Editing a nanobody against a Pseudomonas histidine kinase

The target is a Pseudomonas histidine kinase, possibly a single domain of it: MTSQRQDLSQQWLALLNDERALLLHAGQHHKKLVDEANALHRAQIINQAELGDLLEQADGALAYAVEALLDEGYGE

The starting nanobody, numbered sequentially like the target, is: QVQLVESGGGLVQAGGSLRLSCAASGYTSSIYYMGWYRQAPGKERELVAGIIISTGSTYYADSVKGRFTISRDNAKNTVYLQMNSLKPEDTAVYYCAAADYSTGYGGYWGQGTQVTVSS

Backbone model:
């Protein structure tokens, strides 16, 4: 449980920090972050408060990506 | 494949209010973000307010917090910007922007609507 929790949490954070994937397909990557966070919660790996924190981080990542994508210099 | 049409801009006295609307049409089911941006002459375009469609999360520039509110009609692909306590420094062209789930496509922009706040 603790080792599995640590591994799965690290995998989720690695997805969050995958800036290349985020900027390439921001909406799809955000959906994946949200779906995987909810899956961790359904499997009782994380609790409701932890889920809320992950979802807030996913939304922050999307907001960052949208700013970059709507900047004309990036949309080439 | 998505068209954005802004409306509601105009001339208003300082302290007044305006409500901007942005209607999205076309292939709108894939839109995951809509937002308002503004650009004053000689300045860079800046975020005013944004909303993530799937979660409802909202974001505001510090300069407009407490005065402006972004909202969405759940039954329509329309977002609004309620602008209260307007100041001359809010004078700008206001643009609606959207992003959709795509195989590599960027965002969509409206043509803009002028907001002029007189002192």
């Amino acid at each position: 449980m603790t080792s599995q929790r640590q591994d799965l949490s690290q995998q989720w954070l690695a997805l969050l920090n995958d800036e290349r994937a985020l900027l390439l397909h921001a909406g799809q990557h955000h959906k994946k972050l949200v779906d995987e966070a909810n899956a961790l919660h359904r499997a009782q790996i994380i609790n409701q408060a932890e889920l809320g924190d992950l979802l807030e981080q996913a939304d922050g990542a999307l907001a960052y990506a949208v700013e970059a994508l709507l900047d004309e210099g990036y949309g080439e | 494949q998505v068209q954005l049409v802004e409306s509601g801009g105009g001339l208003v006295q300082a302290g007044g209010s305006l409500r901007l609307s942005c209607a999205a049409s076309g292939y709108t089911s894939s839109i995951y973000y809509m937002g308002w941006y503004r650009q004053a002459p000689g300045k860079e375009r800046e975020l005013v307010a944004g909303i993530i469609i799937s979660t409802g999360s909202t974001y505001y520039a510090d300069s407009v917090k407490g005065r402006f509110t972004i909202s969405r009609d759940n039954a329509k692909n329309t977002v609004y910007l309620q602008m209260n306590s307007l100041k001359p420094e809010d004078t700008a062209v206001y643009y609606c922007a959207a992003a959709d789930y795509s195989t590599g496509y960027g965002g969509y922009w409206g043509q803009g609507t002028q907001v002029t706040v007189s002192s």

All structures and outcomes here are predicted by computation, and none has been measured.

1. What does asparagine do in place of the binder's Ser102, a CDR3 residue with no steady target contact? The mutant ranks about level with the starting design, which remains the baseline, the best design so far. Asn102 finds no lasting partner either, so this exchange of small polar residues probably matters little to the interface.

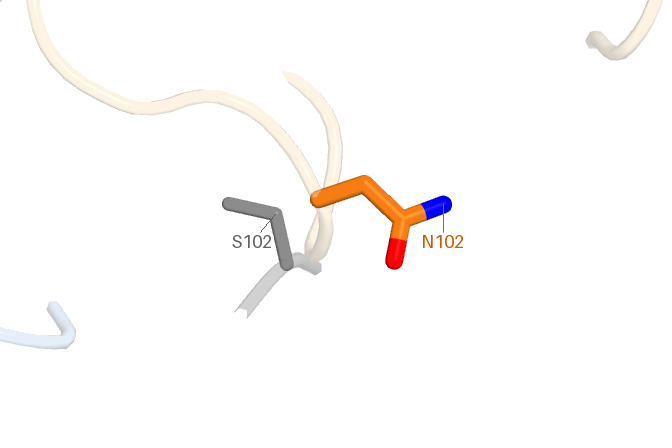
Asparagine in place of Ser102, with no target residue near enough to draw; close-ups show old side chains in gray, new ones in orange and target residues in blue. Dashes in these pictures mark polar contacts in a single prediction; the text goes by what most predictions agree on, which may be fewer bonds.

2. How does the binder fare with leucine in place of Tyr32 and threonine in place of Ser54? Tyr32, in CDR1, rests against the target's Gly27 and Leu62, while Ser54, in CDR2, grazes its His30. The pair is predicted to be severely damaging and is dropped. No reliable binding arrangement emerges, and this mutant cannot tell us which edit is responsible.

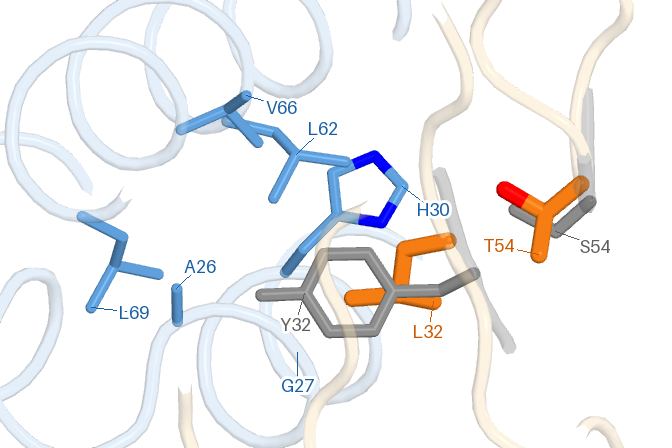
Leucine in place of Tyr32 and threonine in place of Ser54, with target Ala26, Gly27, His30, Leu62, Val66 and Leu69.

3. What follows from lysine in place of Gly104, a CDR3 residue that makes no consistent target contact? This mutant is superior by the score and becomes the baseline. Lys104 only brushes the target's Leu69, too little to explain the gain. Replacing a flexible glycine may help settle the loop.

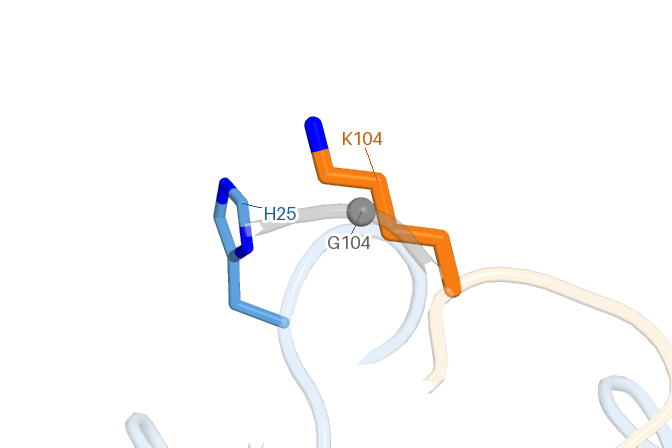
Lysine in place of Gly104, with target His25.

4. What about serine in place of Tyr32, with lysine in place of Gly107? The tyrosine lies against the target's Gly27 and Leu62, and the CDR3 glycine skims its Leu69 and Leu70. The mutant ranks far lower, cannot be placed with confidence and is discarded. Losing a broad ring or crowding the leucines with a long, charged side chain could each be the cause.

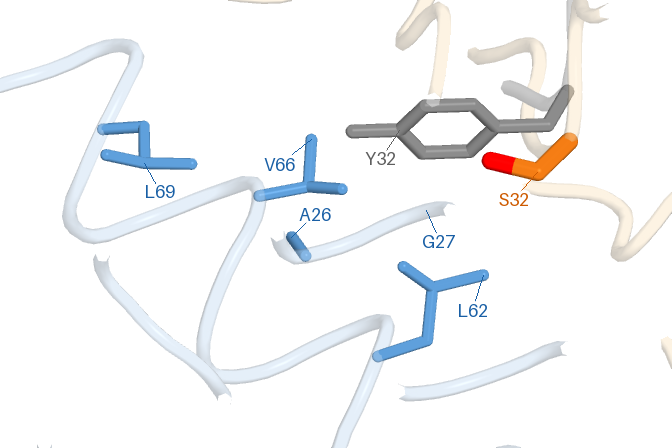
Serine in place of Tyr32, with target Ala26, Gly27, Leu62, Val66 and Leu69.

5. What happens with serine in place of Gly107, which lightly touches the target's Leu69 and Leu70? The edit is computed to be highly unfavorable, so glycine stays. The complex becomes uncertain even with this small addition. There may be no room for a side chain here, or CDR3 may need a backbone shape that glycine adopts most easily.

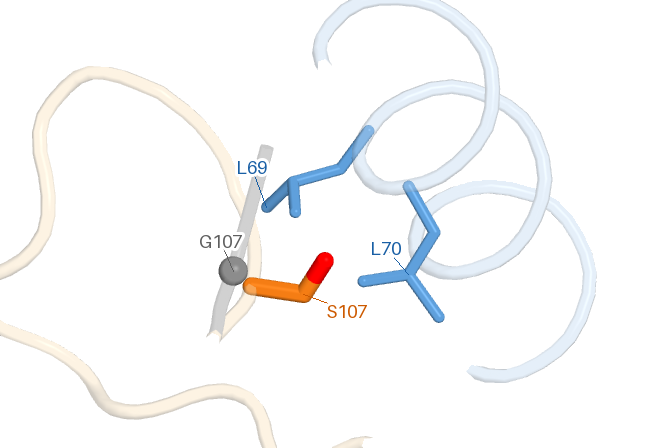
Serine in place of Gly107, overlaid on the baseline's pose, with target Leu69 and Leu70.

6. How does leucine in place of Tyr32 do alone, at the spot facing the target's Gly27 and Leu62? It is far inferior by the score and is not kept. This edit is enough to leave the binding arrangement unresolved, suggesting that hydrophobicity alone is insufficient. Glycine leaves a helix surface open, and a flat ring may cover it better than a branched side chain.

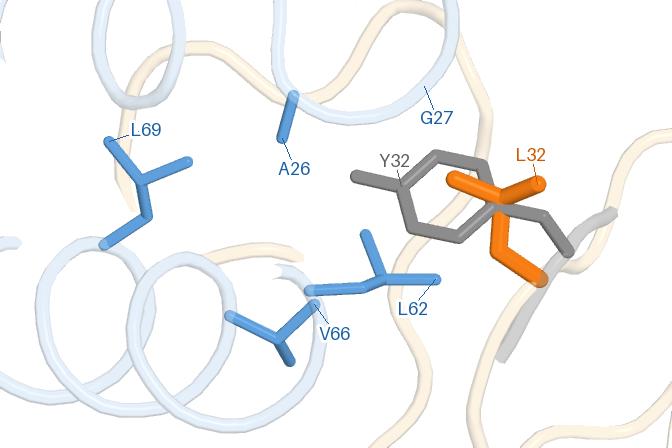
Leucine in place of Tyr32, with target Ala26, Gly27, Leu62, Val66 and Leu69.

7. What comes of arginine in place of Ser54 and lysine in place of Ala98? The serine has a faint contact with the target's His30, and the CDR3 alanine with its Leu70. Together they rank much lower, and the baseline stands. No dependable complex is predicted. Both edits add bulk and positive charge, which might suit neither spot, but their effects cannot be separated.

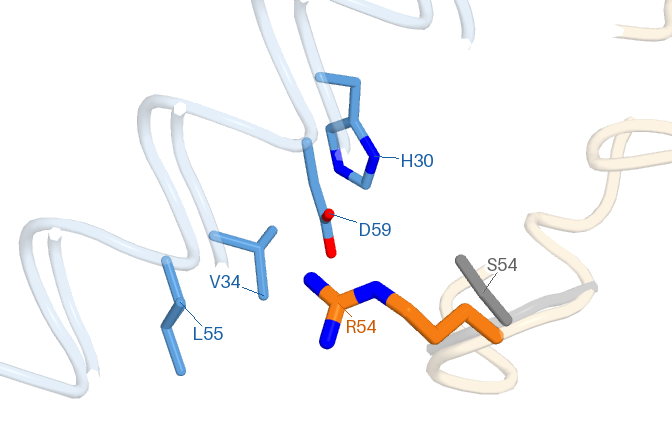
Arginine in place of Ser54, overlaid on the baseline's pose, with target His30, Val34, Leu55 and Asp59.

8. What is the effect of phenylalanine in place of Tyr32, removing the hydroxyl from the ring that meets the target's Gly27 and Leu62? The mutant ranks lower and is set aside. Phe32 keeps both contacts and adds the target's Val66, so the contacts do not explain the decline. The ring does appear to preserve the binding arrangement where leucine does not.

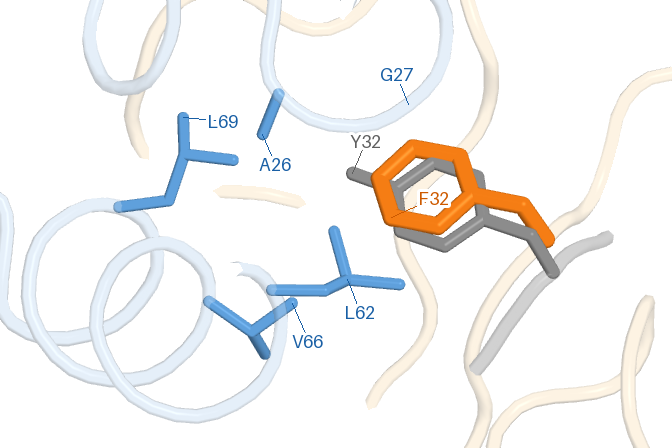
Phenylalanine in place of Tyr32, with target Ala26, Gly27, Leu62, Val66 and Leu69.

9. And tryptophan in place of Tyr32, setting a larger ring system against the target's Gly27 and Leu62? The edit is predicted to be very damaging, and tyrosine remains. The binder has no well-defined position on the target, perhaps because the fused rings are too large for the space between these helices.

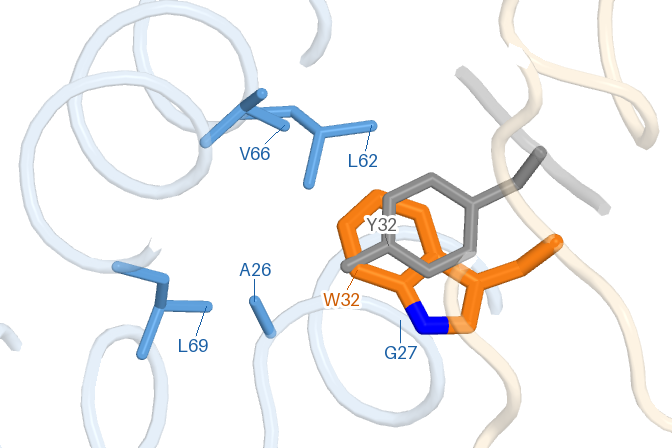
Tryptophan in place of Tyr32, with target Ala26, Gly27, Leu62, Val66 and Leu69.

10. What does asparagine do in place of CDR3's Gly106, whose backbone forms a hydrogen bond with the backbone of the target's Leu69? It is computed to be unfavorable and is left behind. Asn106 touches the target's Gly73, but the hydrogen bond disappears, as does the contact between binder Ala97 and target Leu70. The side chain probably nudges the loop away from the helix.

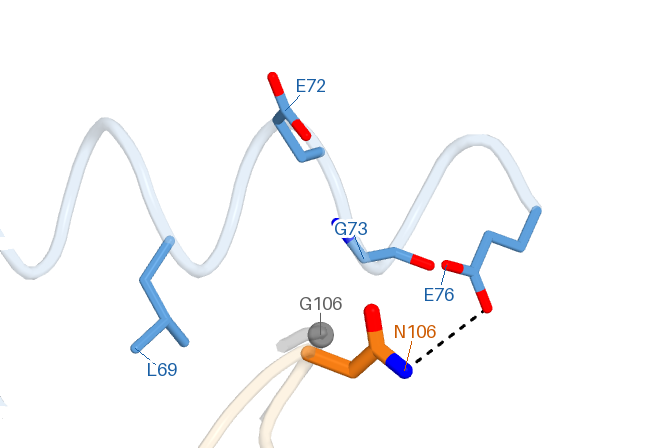
Asparagine in place of Gly106, with target Leu69, Glu72, Gly73 and Glu76.

11. How does alanine in place of Tyr32 turn out, with a methyl group where the ring meets the target's Gly27 and Leu62? This mutant ranks far below the baseline and is dropped. Its placement is unreliable, and a likely reason is that alanine leaves most of the ring's space empty.

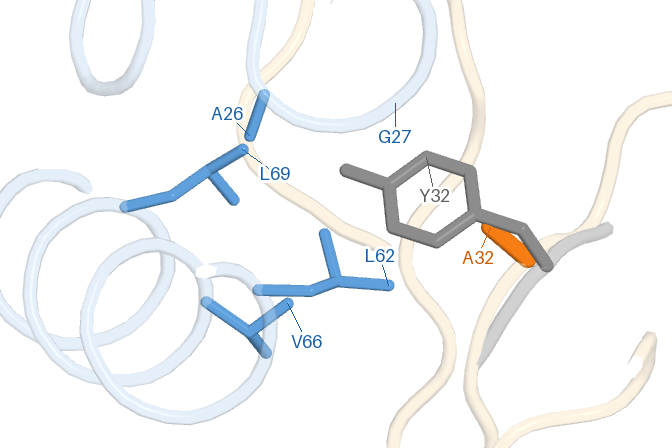
Alanine in place of Tyr32, overlaid on the baseline's pose, with target Ala26, Gly27, Leu62, Val66 and Leu69.

12. What changes with alanine in place of Ser57, a CDR2 residue that touches and hydrogen-bonds to the target's Asp59? The edit is predicted to be tolerated, ranking about the same, and the baseline keeps serine. Ala57 stays against Asp59 without the hydrogen bond. That bond seems dispensable, possibly because the binder's Thr55 also bonds to this aspartate.

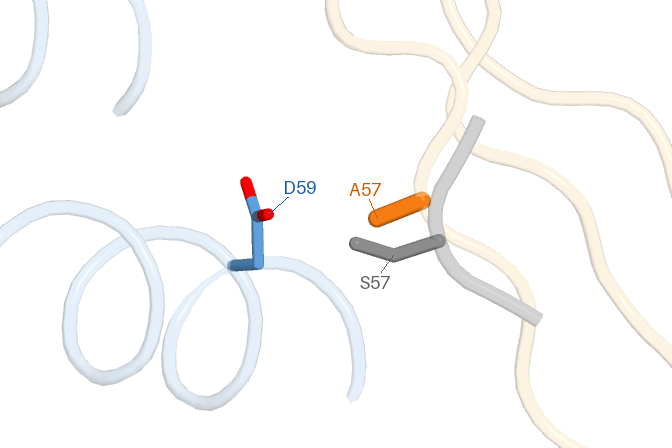
Alanine in place of Ser57, with target Asp59.

13. What about valine in place of Tyr33, with lysine in place of Tyr101? The CDR1 tyrosine leans on the target's Val66, and the CDR3 tyrosine covers its Gly27 and Gln28. By the score the mutant is greatly inferior, and neither edit is kept. No trustworthy arrangement is found. Removing both rings plausibly strips away too much contact surface, though either edit could dominate.

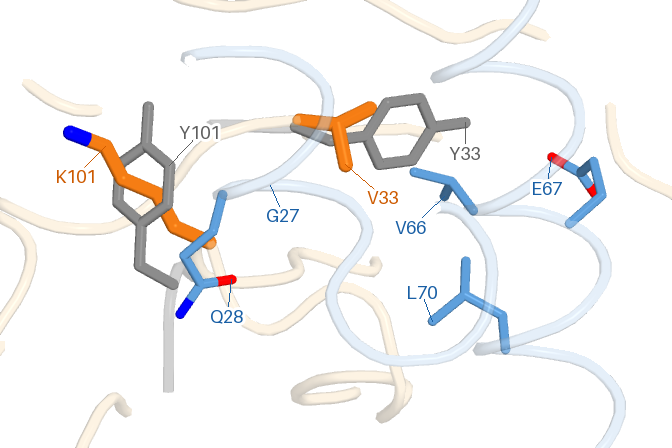
Valine in place of Tyr33 and lysine in place of Tyr101, overlaid on the baseline's pose, with target Gly27, Gln28, Val66, Glu67 and Leu70.

14. How does CDR3 respond to asparagine in place of Thr103 and proline in place of Tyr105, residues that contact the target's Leu69 and Glu72, respectively? The combination is predicted to be advantageous, and both edits enter the baseline. Asn103 now lies against the target's His25 and hydrogen-bonds to its Gln28, while Pro105 just grazes Leu69 and Glu72. The amide may suit this polar patch and proline may stiffen the loop, but neither can be credited alone.

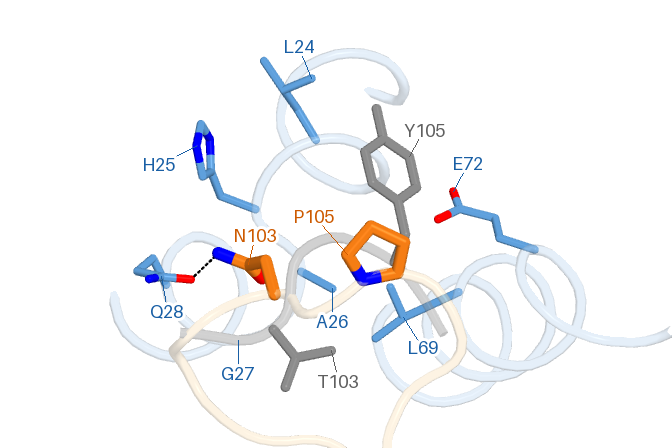
Asparagine in place of Thr103 and proline in place of Tyr105, with target Leu24, His25, Ala26, Gly27, Gln28, Leu69 and Glu72.

15. What results from leucine in place of Ser54, which only just reaches the target's His30? The mutant ranks higher and takes over as the baseline. Leu54 nestles against the target's His30, Lys31 and Val34. It likely helps by covering nonpolar surface beyond serine's reach, including the valine and the hydrocarbon stretch of the lysine.

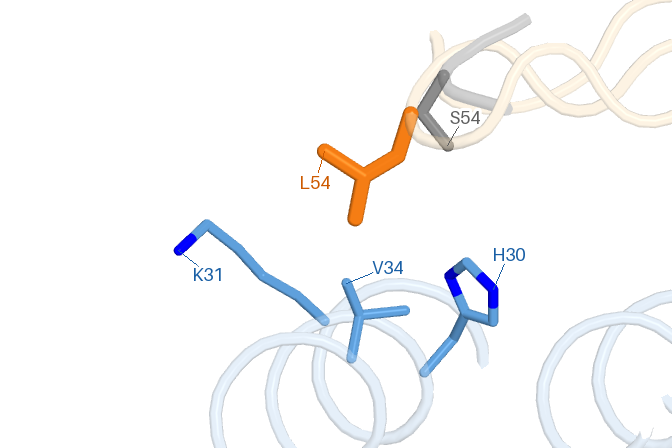
Leucine in place of Ser54, with target His30, Lys31 and Val34.

16. What happens with threonine in place of Tyr59? This CDR2 tyrosine contacts the target's Asp59 and Ala63 and hydrogen-bonds to the backbone of its Asp59 and Gly60. The edit is computed to be roughly neutral and is not adopted. Thr59 has no steady target contact, and the hydrogen bond from binder Gln39 to target Tyr74 also goes. These losses cost surprisingly little, so the rest of the interface may be sufficient.

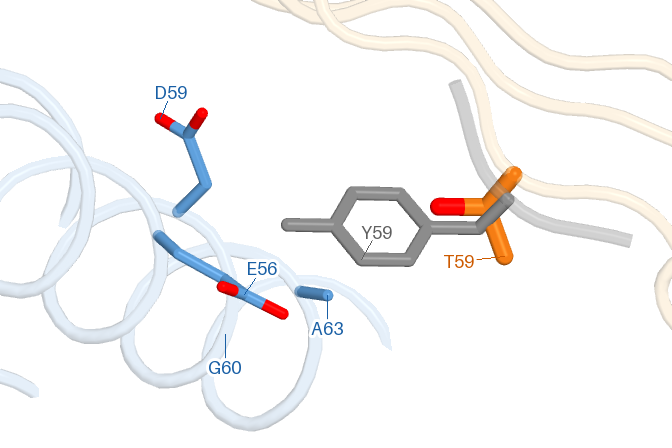
Threonine in place of Tyr59, with target Glu56, Asp59, Gly60 and Ala63.

17. How does phenylalanine in place of Tyr32 fare on the present baseline, where the tyrosine touches the target's Gly27, Leu62 and Val66? It ranks about the same, so tyrosine is retained. Phe32 holds those contacts and adds the target's Ala26. The binder's Asn103 loses a hydrogen bond it now has with His25 and gains bonds to the target backbone at Leu23, Leu24 and Ala26. Since the same edit is unfavorable in mutant 8, its cost appears to depend on the surrounding binder residues.

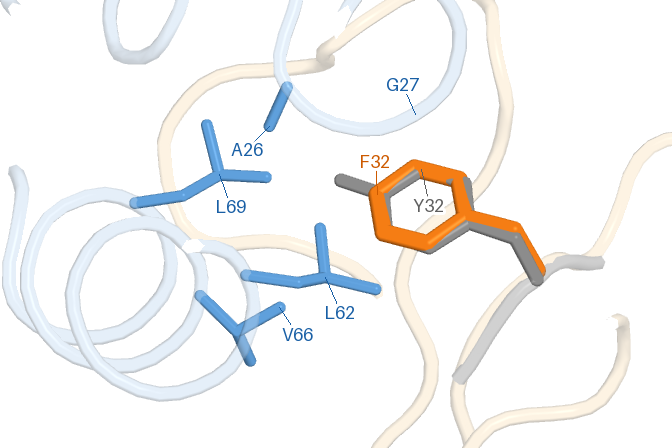
Phenylalanine in place of Tyr32, with target Ala26, Gly27, Leu62, Val66 and Leu69.

The best design overall is mutant 15, which carries Leu54, Asn103, Lys104 and Pro105. It ranks far above the start and has a confidently predicted interface: QVQLVESGGGLVQAGGSLRLSCAASGYTSSIYYMGWYRQAPGKERELVAGIIILTGSTYYADSVKGRFTISRDNAKNTVYLQMNSLKPEDTAVYYCAAADYSNKPGGYWGQGTQVTVSS

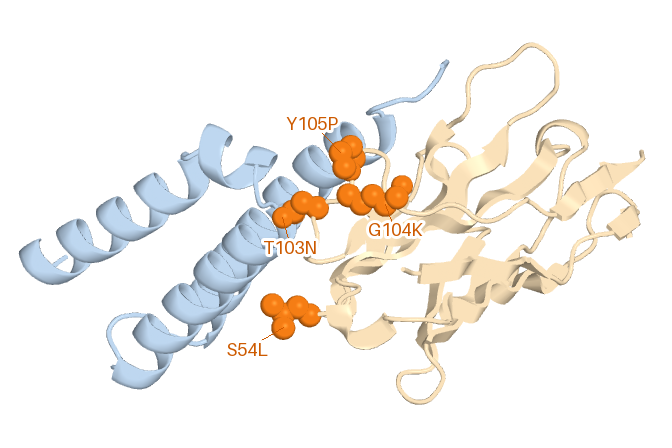
The final complex, with the target in pale blue, the binder in pale orange and side chains that differ from the start as orange spheres.

For this target, the predictions favor a single aromatic ring at binder position 32, against target Gly27, Leu62 and Val66. Tyrosine is the safest choice and phenylalanine works in some contexts, while leucine, alanine and tryptophan are best avoided. They also favor leucine at binder position 54, against target His30, Lys31 and Val34.

In CDR3, the predictions favor lysine at 104 and the pairing of Asn103 with Pro105, with the asparagine bonding near target His25 and Gln28. Positions 106 and 107 are best left as glycine, close to target Leu69 and Leu70. Avoid replacing Tyr33 and Tyr101 together with valine and lysine, or combining Arg54 with Lys98.

The modelled interface also uses the nanobody's framework: Tyr37 bonds to target Glu67 and joins Trp109 and CDR3's Ala97 around target Leu70, while Gln39 and Arg45 meet target Tyr74. In CDR2, Ile52 and Thr55 engage target Asp59. These positions are untested, so keeping them is the cautious choice. Binder positions 57, 59 and 102 each accept the substitution tried with little predicted effect.